# Fitting a nanobody to a helix and a loop on a UPF0102 protein

The target is the bacterial UPF0102 protein COS81_04430: MQEDIMNRKVLGALGEEKAKHYFQKKGYTVVSQNYQLHHGEIDLIVRAKKQLIFVEVKTRVSGQFGLPEESITYKKAKSLMRSVKYYLSRGNFEGFSWQIDLVAINLDEQGKAERFEHFENIIGA

The binder begins as this nanobody: QVQLVESGGGLVQAGGSLRLSCAASGSNLIDRPMGWYRQAPGKQRELVAAILPSGRPMYADSVKGRFTLSRDNAKNTVYLQMNSLKPEDTAVYYCNVLFRGLYWGQGTQVTVSS

Predicted complex (target, then binder):
Amino acid sequence: MQEDIMNRKVLGALGEEKAKHYFQKKGYTVVSQNYQLHHGEIDLIVRAKKQLIFVEVKTRVSGQFGLPEESITYKKAKSLMRSVKYYLSRGNFEGFSWQIDLVAINLDEQGKAERFEHFENIIGA
Amino acid sequence: QVQLVESGGGLVQAGGSLRLSCAASGSNLIDRPMGWYRQAPGKQRELVAAILPSGRPMYADSVKGRFTLSRDNAKNTVYLQMNSLKPEDTAVYYCNVLFRGLYWGQGTQVTVSS
């Protein structure tokens, strides 16, 4: 059980690093990674000017069944929105636009992204 | 193709320290996640420490605070510094690329006596 947890944590961290680099190449600054709350977690928060993007990152290894984006449940989406609104209430974000995005990644056997998709605004504001 | 060779094991008393090395030959491993696994007699091989391409280390709870993983990209080598060793750390230690590993090497035996 702990071995499965450790493997899943490392896989998630790899995906988050790739998503981080993707947004950095697009000109965003990483504001936070793995922002922890009582009721949930935000995988990645990035910013450009007065725009914030809250990013959920889903990663699968080649040969695993199912697409990464298929693991977003209604319950997870509600929990994520709650976490985002809490984050926004704790800072001075007057005049900011914000959205919640999904990055879905399939890694090959060498840890390189064989599929990388960015789904914008996956949860309605 | 990449070959991995583990070294640095040995016999040490509880509370002691050892430093394991994982030398790679062949292609550069800089953009691949690497990990140290261990296997005690009668147990499954378990991942105890991992280092991401960014240099970020991650540890299993059983070794956190006692083991330190580092990477020397110039030497294509990964190290595992093991401090405050316990008899429960006795195992054959292996390194590999995570998830879709190479062939396992012979490993290096670590034996911690009480």
């Amino acid at each position: 059980m702990q071995e499965d947890i450790m493997n899943r944590k490392v896989l998630g961290a790899l995906g988050e690093e790739k998503a981080k680099h993707y947004f950095q190449k697009k000109g965003y600054t990483v504001v936070s990674q793995n922002y922890q709350l009582h009721h949930g977690e935000i995988d990645l928060i990035v910013r450009a000017k007065k725009q914030l993007i809250f990013v959920e990152v889903k990663t699968r290894v080649s040969g695993q069944f199912g697409l990464p984006e298929e693991s977003i449940t209604y319950k997870k989406a509600k929990s994520l929105m709650r976490s985002v609104k809490y984050y926004l209430s704790r800072g001075n974000f007057e005049g900011f636009s914000w959205q919640i995005d999904l990055v879905a990644i399939n890694l090959d056997e060498q840890g390189k992204a064989e599929r990388f998709e960015h789904f914008e605004n996956i949860i309605g504001a | 193709q990449v070959q991995l060779v583990e070294s640095g094991g040995g016999l040490v008393q509880a509370g002691g320290s050892l430093r394991l090395s994982c030398a790679a030959s062949g292609s550069n491993l800089i953009d691949r996640p690497m990990g140290w696994y261990r296997q005690a007699p009668g147990k499954q091989r378990e991942l105890v420490a991992a280092i991401l391409p960014s240099g970020r280390p991650m540890y299993a709870d059983s070794v956190k605070g006692r083991f330190t993983l580092s990477r020397d990209n110039a030497k294509n080598t990964v190290y595992l510094q093991m401090n405050s060793l316990k008899p429960e750390d006795t195992a054959v230690y292996y390194c590999n690329v995570l998830f879709r590993g190479l062939y396992w090497g012979q490993g290096t035996q670590v034996t911690v006596s009480s």

The site has two main parts. A helix near the target's N-terminus presents a hydrophobic face made of M6, V10, L11, A13 and L14, bordered by the charged K9 and E17. Beside it, a polar target loop runs from D108 to K112. The starting nanobody meets the helix mostly with its CDR2 and CDR3 loops, and the polar loop with CDR1 and CDR3.

All structures and binding outcomes here are computed, and none has been measured in a lab. Each step makes one or two replacements in the working design, the best binder so far. Residues are numbered sequentially along each chain, not by an antibody scheme.

## CDR3 and its neighbours

What happens with F to S at position 99, where the binder's CDR3 phenylalanine rests against the target's L11 and L14? Predicted binding is about the same, and the working design stays as it is. The serine hydrogen-bonds to the backbone of target D108. Elsewhere, binder R32 gains a hydrogen bond to target Q110, while binder R100 loses its salt bridge to target E109. The new polar contacts may roughly repay what is lost.

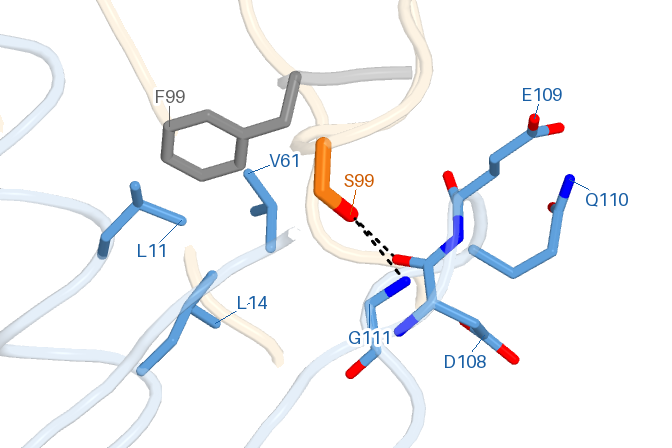
F to S at position 99, with the old side chain in gray, the new one in orange and target residues, including L11, L14 and D108, in blue. In every panel, a dashed line is a polar contact in that particular model; the text follows the consensus of the predictions, so the two can differ.

How does F to A at position 99 fare alongside P to S at position 33? The phenylalanine covers the target's L11 and L14, and the CDR1 proline just grazes L14. Predicted binding is weaker, so both are dropped. The variant cannot be placed reliably on the target. Alanine offers neither the ring's bulk nor serine's hydroxyl, which may matter, though the proline replacement could also contribute.

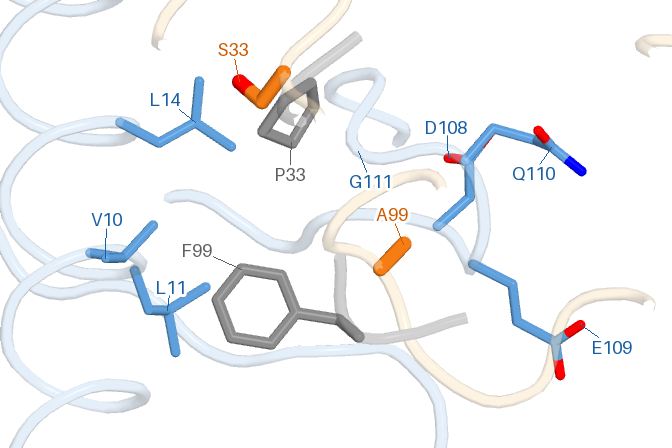
F to A at position 99 and P to S at position 33, near target V10, L11, L14 and D108 to G111.

What about F to M at position 99, together with R to G at position 56? The ring lies on the target's two leucines, while the CDR2 arginine brushes target A13, E17 and N34. This pair makes predicted binding much weaker and is discarded. No dependable structure emerges. Glycine might loosen CDR2, or methionine might fit the ring's space poorly, but the step cannot separate the two.

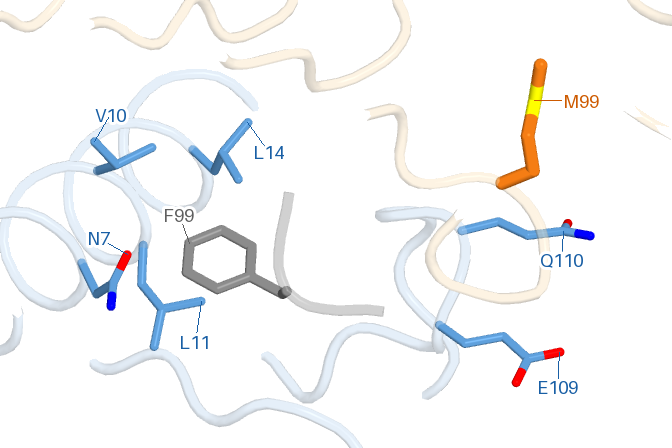
F to M at position 99, with the variant laid onto the earlier design's pose beside target N7, V10, L11 and L14.

Does anything shift with Y to M at position 59 and R to Y at position 100? The CDR2 tyrosine skims target M6, and the CDR3 arginine lies against target E109 in a salt bridge. Predicted binding holds level, and neither replacement is kept. Binder M59 still only skims M6, and Y100 makes faint contact with the target's E109. The lost salt bridge seems to be worth little, as is common for charge pairs exposed to water.

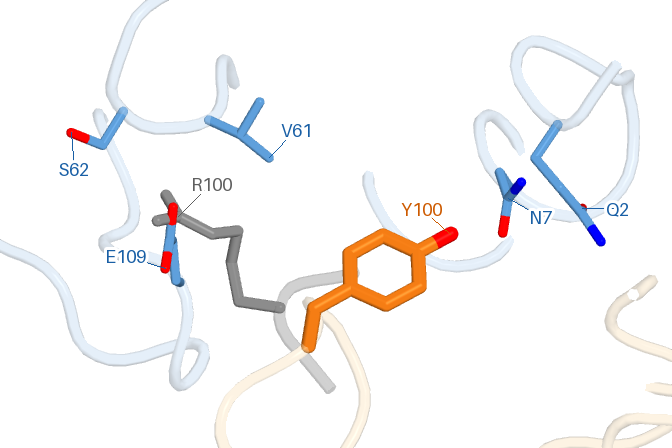
R to Y at position 100, shown with target Q2, N7, V61, S62 and E109.

## CDR2 along the helix

What follows from A to L at position 50 and R to L at position 32? The CDR2 alanine sits against target V10, and the CDR1 arginine against target Q110. The result is much weaker predicted binding, and the working design is unchanged. There is no trustworthy pose to inspect. Where a methyl group already reaches the helix, leucine may be too large, although the change at position 32 could share the blame.

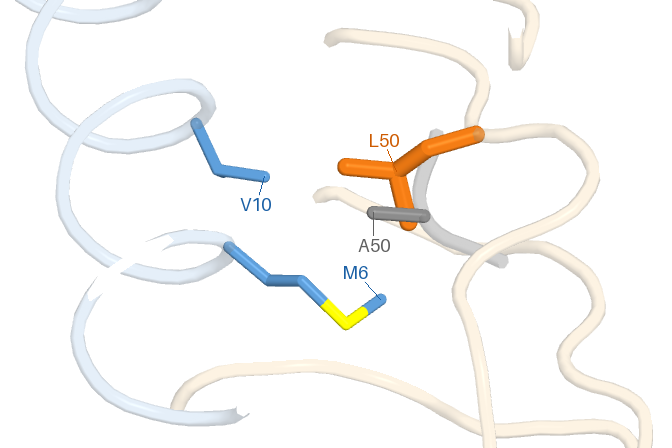
A to L at position 50, facing target M6 and V10.

How does the binder respond to P to A at position 53, a CDR2 proline in contact with target L14? Predicted binding weakens, so the proline stays. The variant's placement is uncertain, but this single replacement accounts for the loss. Proline both supplies a hydrophobic ring and restricts the backbone, so alanine probably gives up some contact and some of the loop's shape.

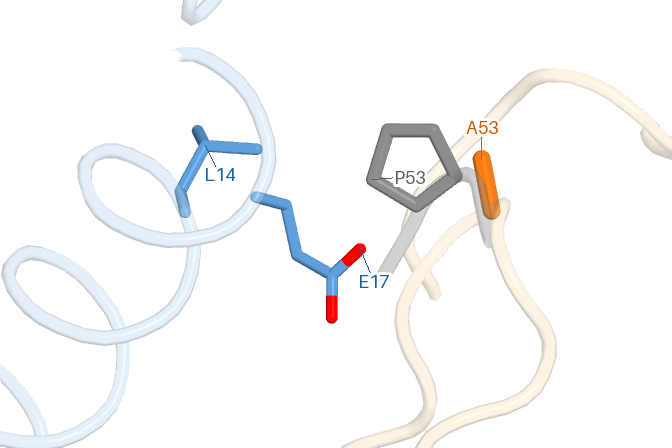
P to A at position 53, beside target L14 and E17.

What if L to S at position 52 comes with L to G at position 98? The first leucine, in CDR2, lies across target A13 and E17, and the second, in CDR3, meets target V10. Binding is predicted to be far weaker, and both leucines remain. The complex has no well-defined arrangement. Removing both side chains plausibly strips away much of the hydrophobic cover on the helix, though their separate shares are unknown.

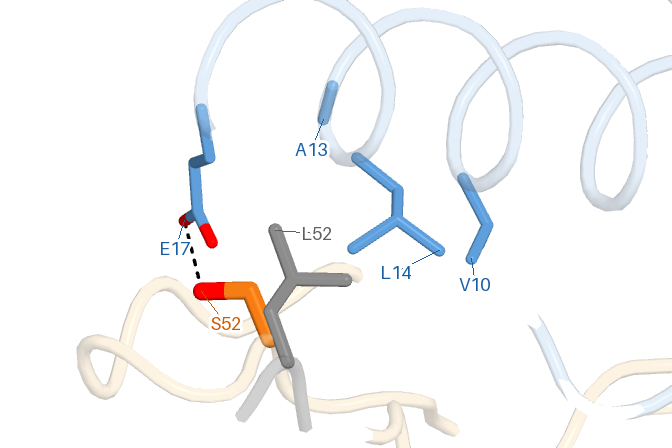
L to S at position 52, with target V10, A13, L14 and E17.

What does S to Y at position 54 do, given that this CDR2 serine hydrogen-bonds to target E17? It leaves predicted binding much weaker and is not carried forward. The new contacts cannot be read with confidence. Tyrosine also has a hydroxyl, but holds it at the far end of a rigid ring, so it probably cannot make the same short link and may crowd the helix.

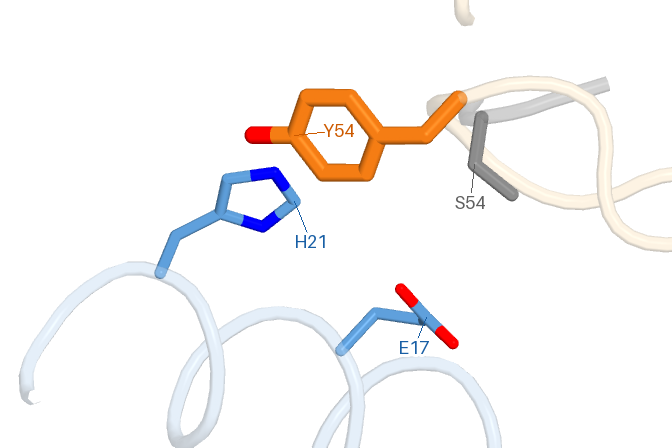
S to Y at position 54, near target E17 and H21.

## Positions 32, 58 and 100 around the site

Where do R to N at position 32 and M to F at position 58 lead? The arginine touches target Q110, while the CDR2 methionine spreads over target K9, V10 and A13. Predicted binding comes out weaker, and the pair is set aside. With no reliable structure, the contacts offer no explanation, and the loss cannot be pinned on either replacement.

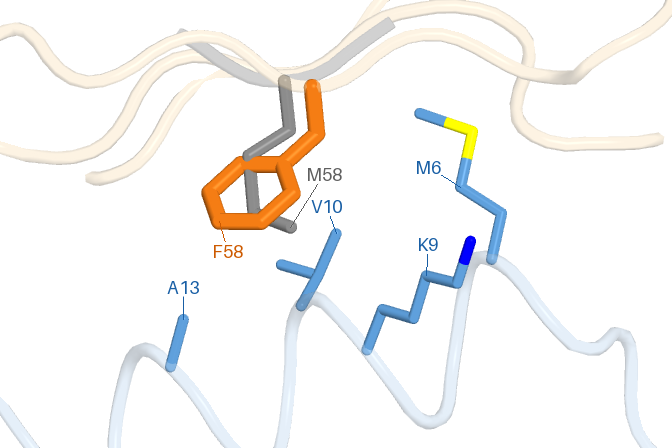
M to F at position 58, against target M6, K9, V10 and A13.

What is the effect of R to K at position 32 and R to K at position 100? The first arginine contacts target Q110, and the second forms the salt bridge with target E109. There is little change in predicted binding, so the working design stands. Binder K32 has no lasting contact, and K100 only brushes the target's E109 and Q110. Both contacts fade at no evident cost, suggesting that neither arginine is an anchor.

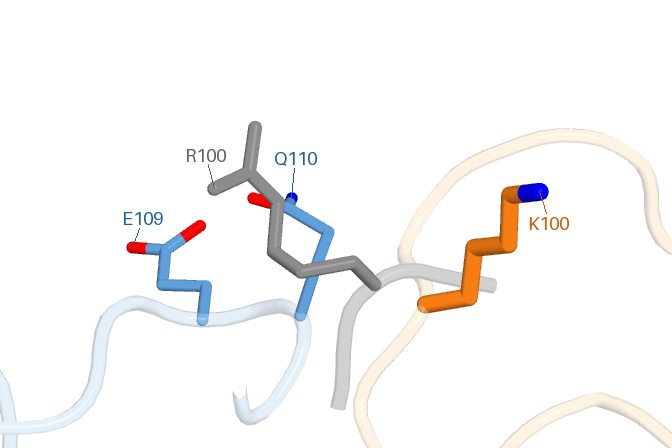
R to K at position 100, with the old binder laid onto the new pose beside target E109 and Q110.

And R to N at position 32 by itself, replacing the arginine that leans on target Q110? Predicted binding is essentially unchanged, and the replacement is not adopted. The asparagine makes only a glancing contact with Q110. Since it is harmless alone, the earlier loss presumably involves phenylalanine at position 58, either by itself or in that combination.

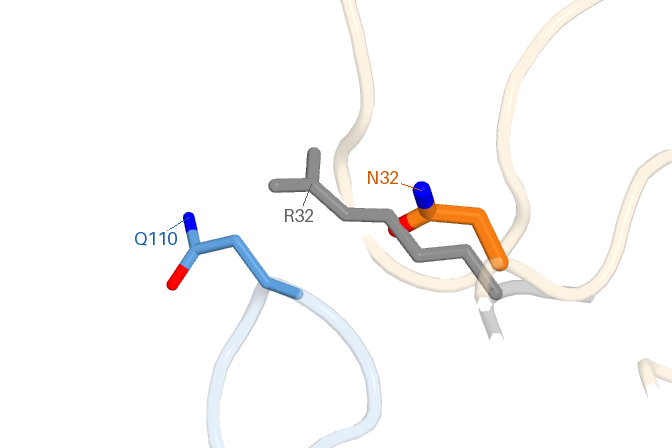
R to N at position 32, next to target Q110.

How does M to F at position 58 behave when paired with R to S at position 100? The methionine covers target K9, V10 and A13, and the arginine pairs with target E109. Predicted binding is stronger, and this becomes the working design. Binder F58 rests on target V10 and A13, and S100 meets target Q110. Two hydrogen bonds also appear: binder R32 reaches the backbone of target Q110, and the backbone of binder G101 bonds to that of target E109.

A smaller residue at position 100 may let CDR3 settle against the target loop. Neither replacement is tested alone, though, and F58 has now appeared in both a loss and a gain.

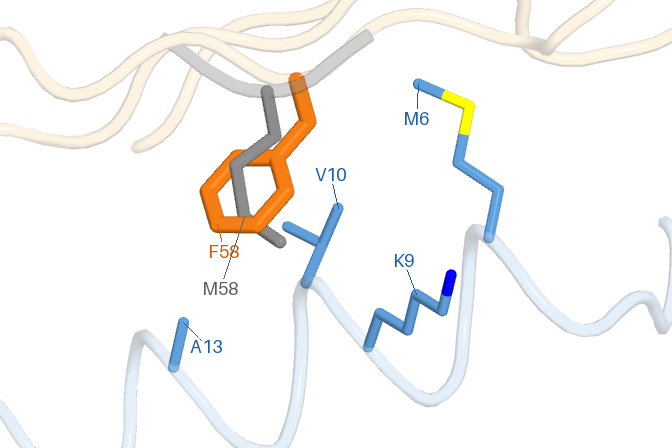
M to F at position 58, shown among target M6, K9, V10 and A13.

## The helix face around A13

What comes of L to F at position 52, where the leucine now touches target A13, L14 and E17? Predicted binding becomes much weaker, so leucine is retained. The variant finds no convincing pose. Both residues are hydrophobic, which points to shape: a broad, flat ring probably cannot fit where the branched leucine does. Serine here was also part of a large loss, consistent with a need for a medium-sized hydrophobic side chain.

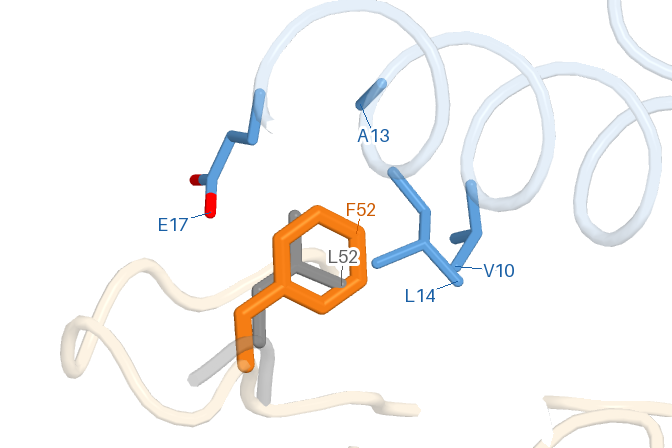
L to F at position 52, opposite target V10, A13, L14 and E17.

How about R to Q at position 56 with F to N at position 58? The arginine lightly touches target A13 and E17, and the phenylalanine sits on target V10 and A13. The prediction is for weaker binding, and neither replacement goes forward. The bound arrangement is unclear. A small polar amide is probably a poor cover for that hydrophobic patch, though the arginine may matter too, since both steps that remove it lose ground.

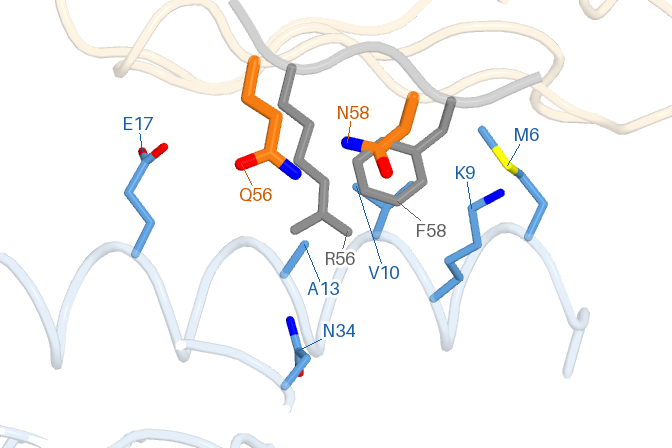
F to N at position 58 and R to Q at position 56, with target residues including V10, A13, E17 and N34.

## The E109 loop and the rim of the site

What happens with F to H at position 99 and G to K at position 101? The phenylalanine now contacts target V10, L11, L14 and V61, and the glycine makes the backbone hydrogen bond to target E109. Predicted binding is far weaker, and the working design keeps both residues. No firm pose is available. The more polar histidine may sit badly among those hydrophobic groups, or lysine may disturb the CDR3 backbone.

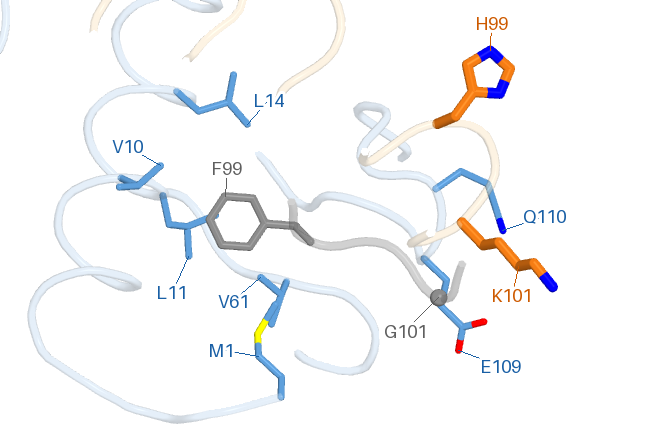
F to H at position 99 and G to K at position 101, with the variant laid onto the earlier design's pose near target V10, L11, L14, V61 and E109.

What does G to R at position 101 do alone, at the glycine whose backbone bonds to target E109? It strengthens predicted binding and joins the working design. Binder R101 keeps the backbone bond, lies along E109 to form a salt bridge, and hydrogen-bonds to the backbone of target S62. Nearby, binder S100 gains a hydrogen bond to the E109 backbone, binder L102 comes against E109, and binder L98 regains its contact with target V10.

Arginine probably helps by adding a complementary charge while preserving the backbone pairing. Since this position accepts a long, positive side chain, histidine becomes the likelier cause of the previous loss.

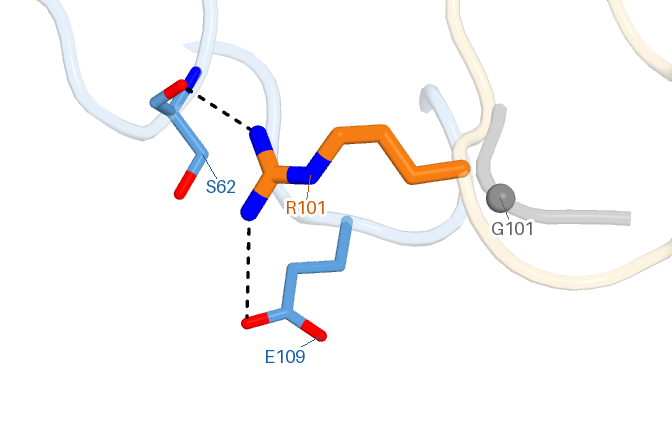
G to R at position 101, with target S62 and E109.

Where do P to G at position 33 and L to R at position 102 take the design? The proline now rests on target L14, and the CDR3 leucine on target E109 and Q110. Binding is predicted to be stronger, and both replacements are carried forward. Binder R102 keeps the leucine's contacts and adds a salt bridge to E109, while G33 has no consistent contact with the target. The added charge pair is the most visible explanation, but a more flexible CDR1 could also contribute.

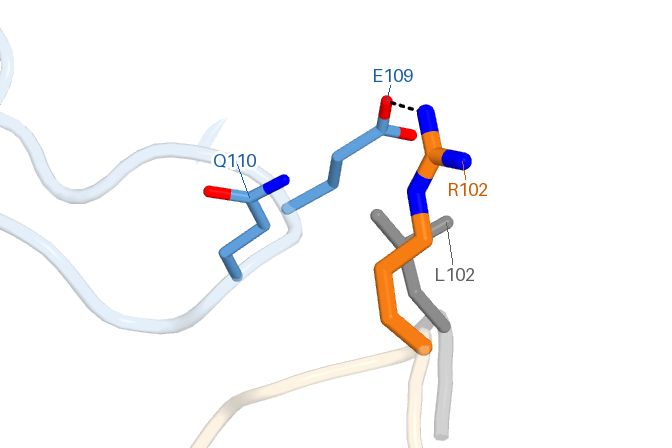
L to R at position 102, beside target E109 and Q110.

What results from R to L at position 32 and F to M at position 58? The arginine hydrogen-bonds to the backbone of target Q110 and sits against the similarly charged K112, while the phenylalanine spans target M6, K9, V10 and A13. Predicted binding stays about where it was, and so does the working design. Binder L32 makes no stable contact, M58 covers target K9, V10 and A13, and binder A60 picks up target M6.

Losing the hydrogen bond may be offset by relief from charge repulsion, and methionine appears to serve about as well as phenylalanine. Leucine's tolerance at position 32 also points to position 50 as the likelier source of that earlier large loss.

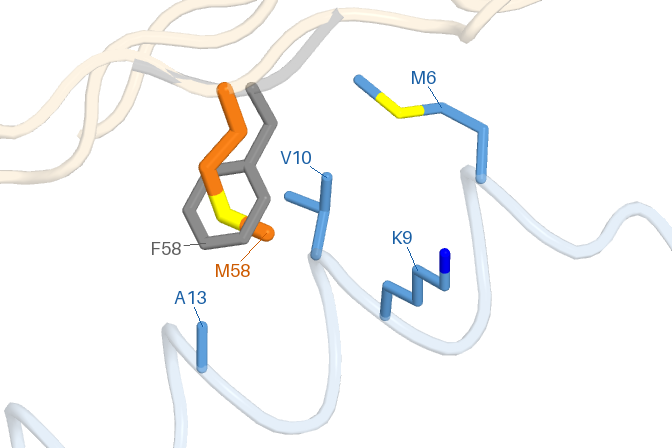
F to M at position 58, over target M6, K9, V10 and A13.

## The whole interface

The best design overall is this one: QVQLVESGGGLVQAGGSLRLSCAASGSNLIDRGMGWYRQAPGKQRELVAAILPSGRPFYADSVKGRFTLSRDNAKNTVYLQMNSLKPEDTAVYYCNVLFSRRYWGQGTQVTVSS

It carries P to G at position 33, M to F at position 58, R to S at position 100, G to R at position 101 and L to R at position 102. Its predicted binding is much stronger than that of the starting nanobody, and its interface is modelled with confidence.

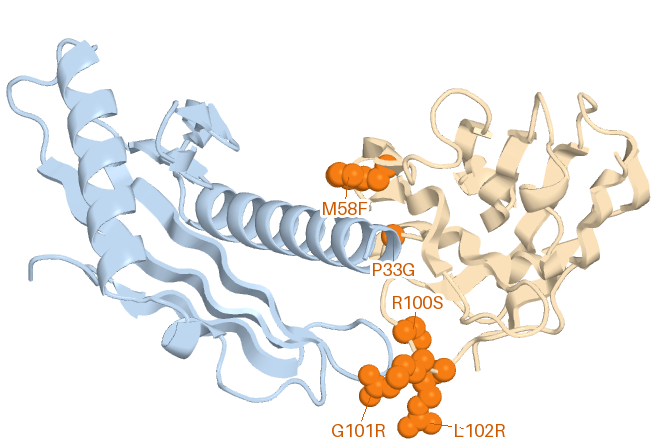
The whole final complex, with the target in pale blue, the binder in pale orange and the side chains that differ from the start as orange spheres.

On the target helix, the predictions favor a close, mostly hydrophobic fit. Binder L52 and P53 cover the area around target L14, a small S54 hydrogen-bonds to target E17, and binder L47, A50 and L98 surround target V10. Position 58 suits phenylalanine or methionine. Binder F99 reaches from the helix to target V61 and L107, although serine is tolerated there in the starting design.

At the target loop, the predictions favor backbone pairing supported by well-placed positive charge: serine at position 100, with arginines at 101 and 102 engaging target E109. Arginine at position 100 is dispensable, and position 32 accepts several kinds of side chain.

The clearest things to avoid are aromatic bulk at positions 52 and 54 and the loss of proline at 53. Paired replacements also argue, less directly, against enlarging position 50, cutting back the leucines at 52 and 98, removing the arginine at 56, making 58 polar, or putting alanine, methionine or histidine at 99.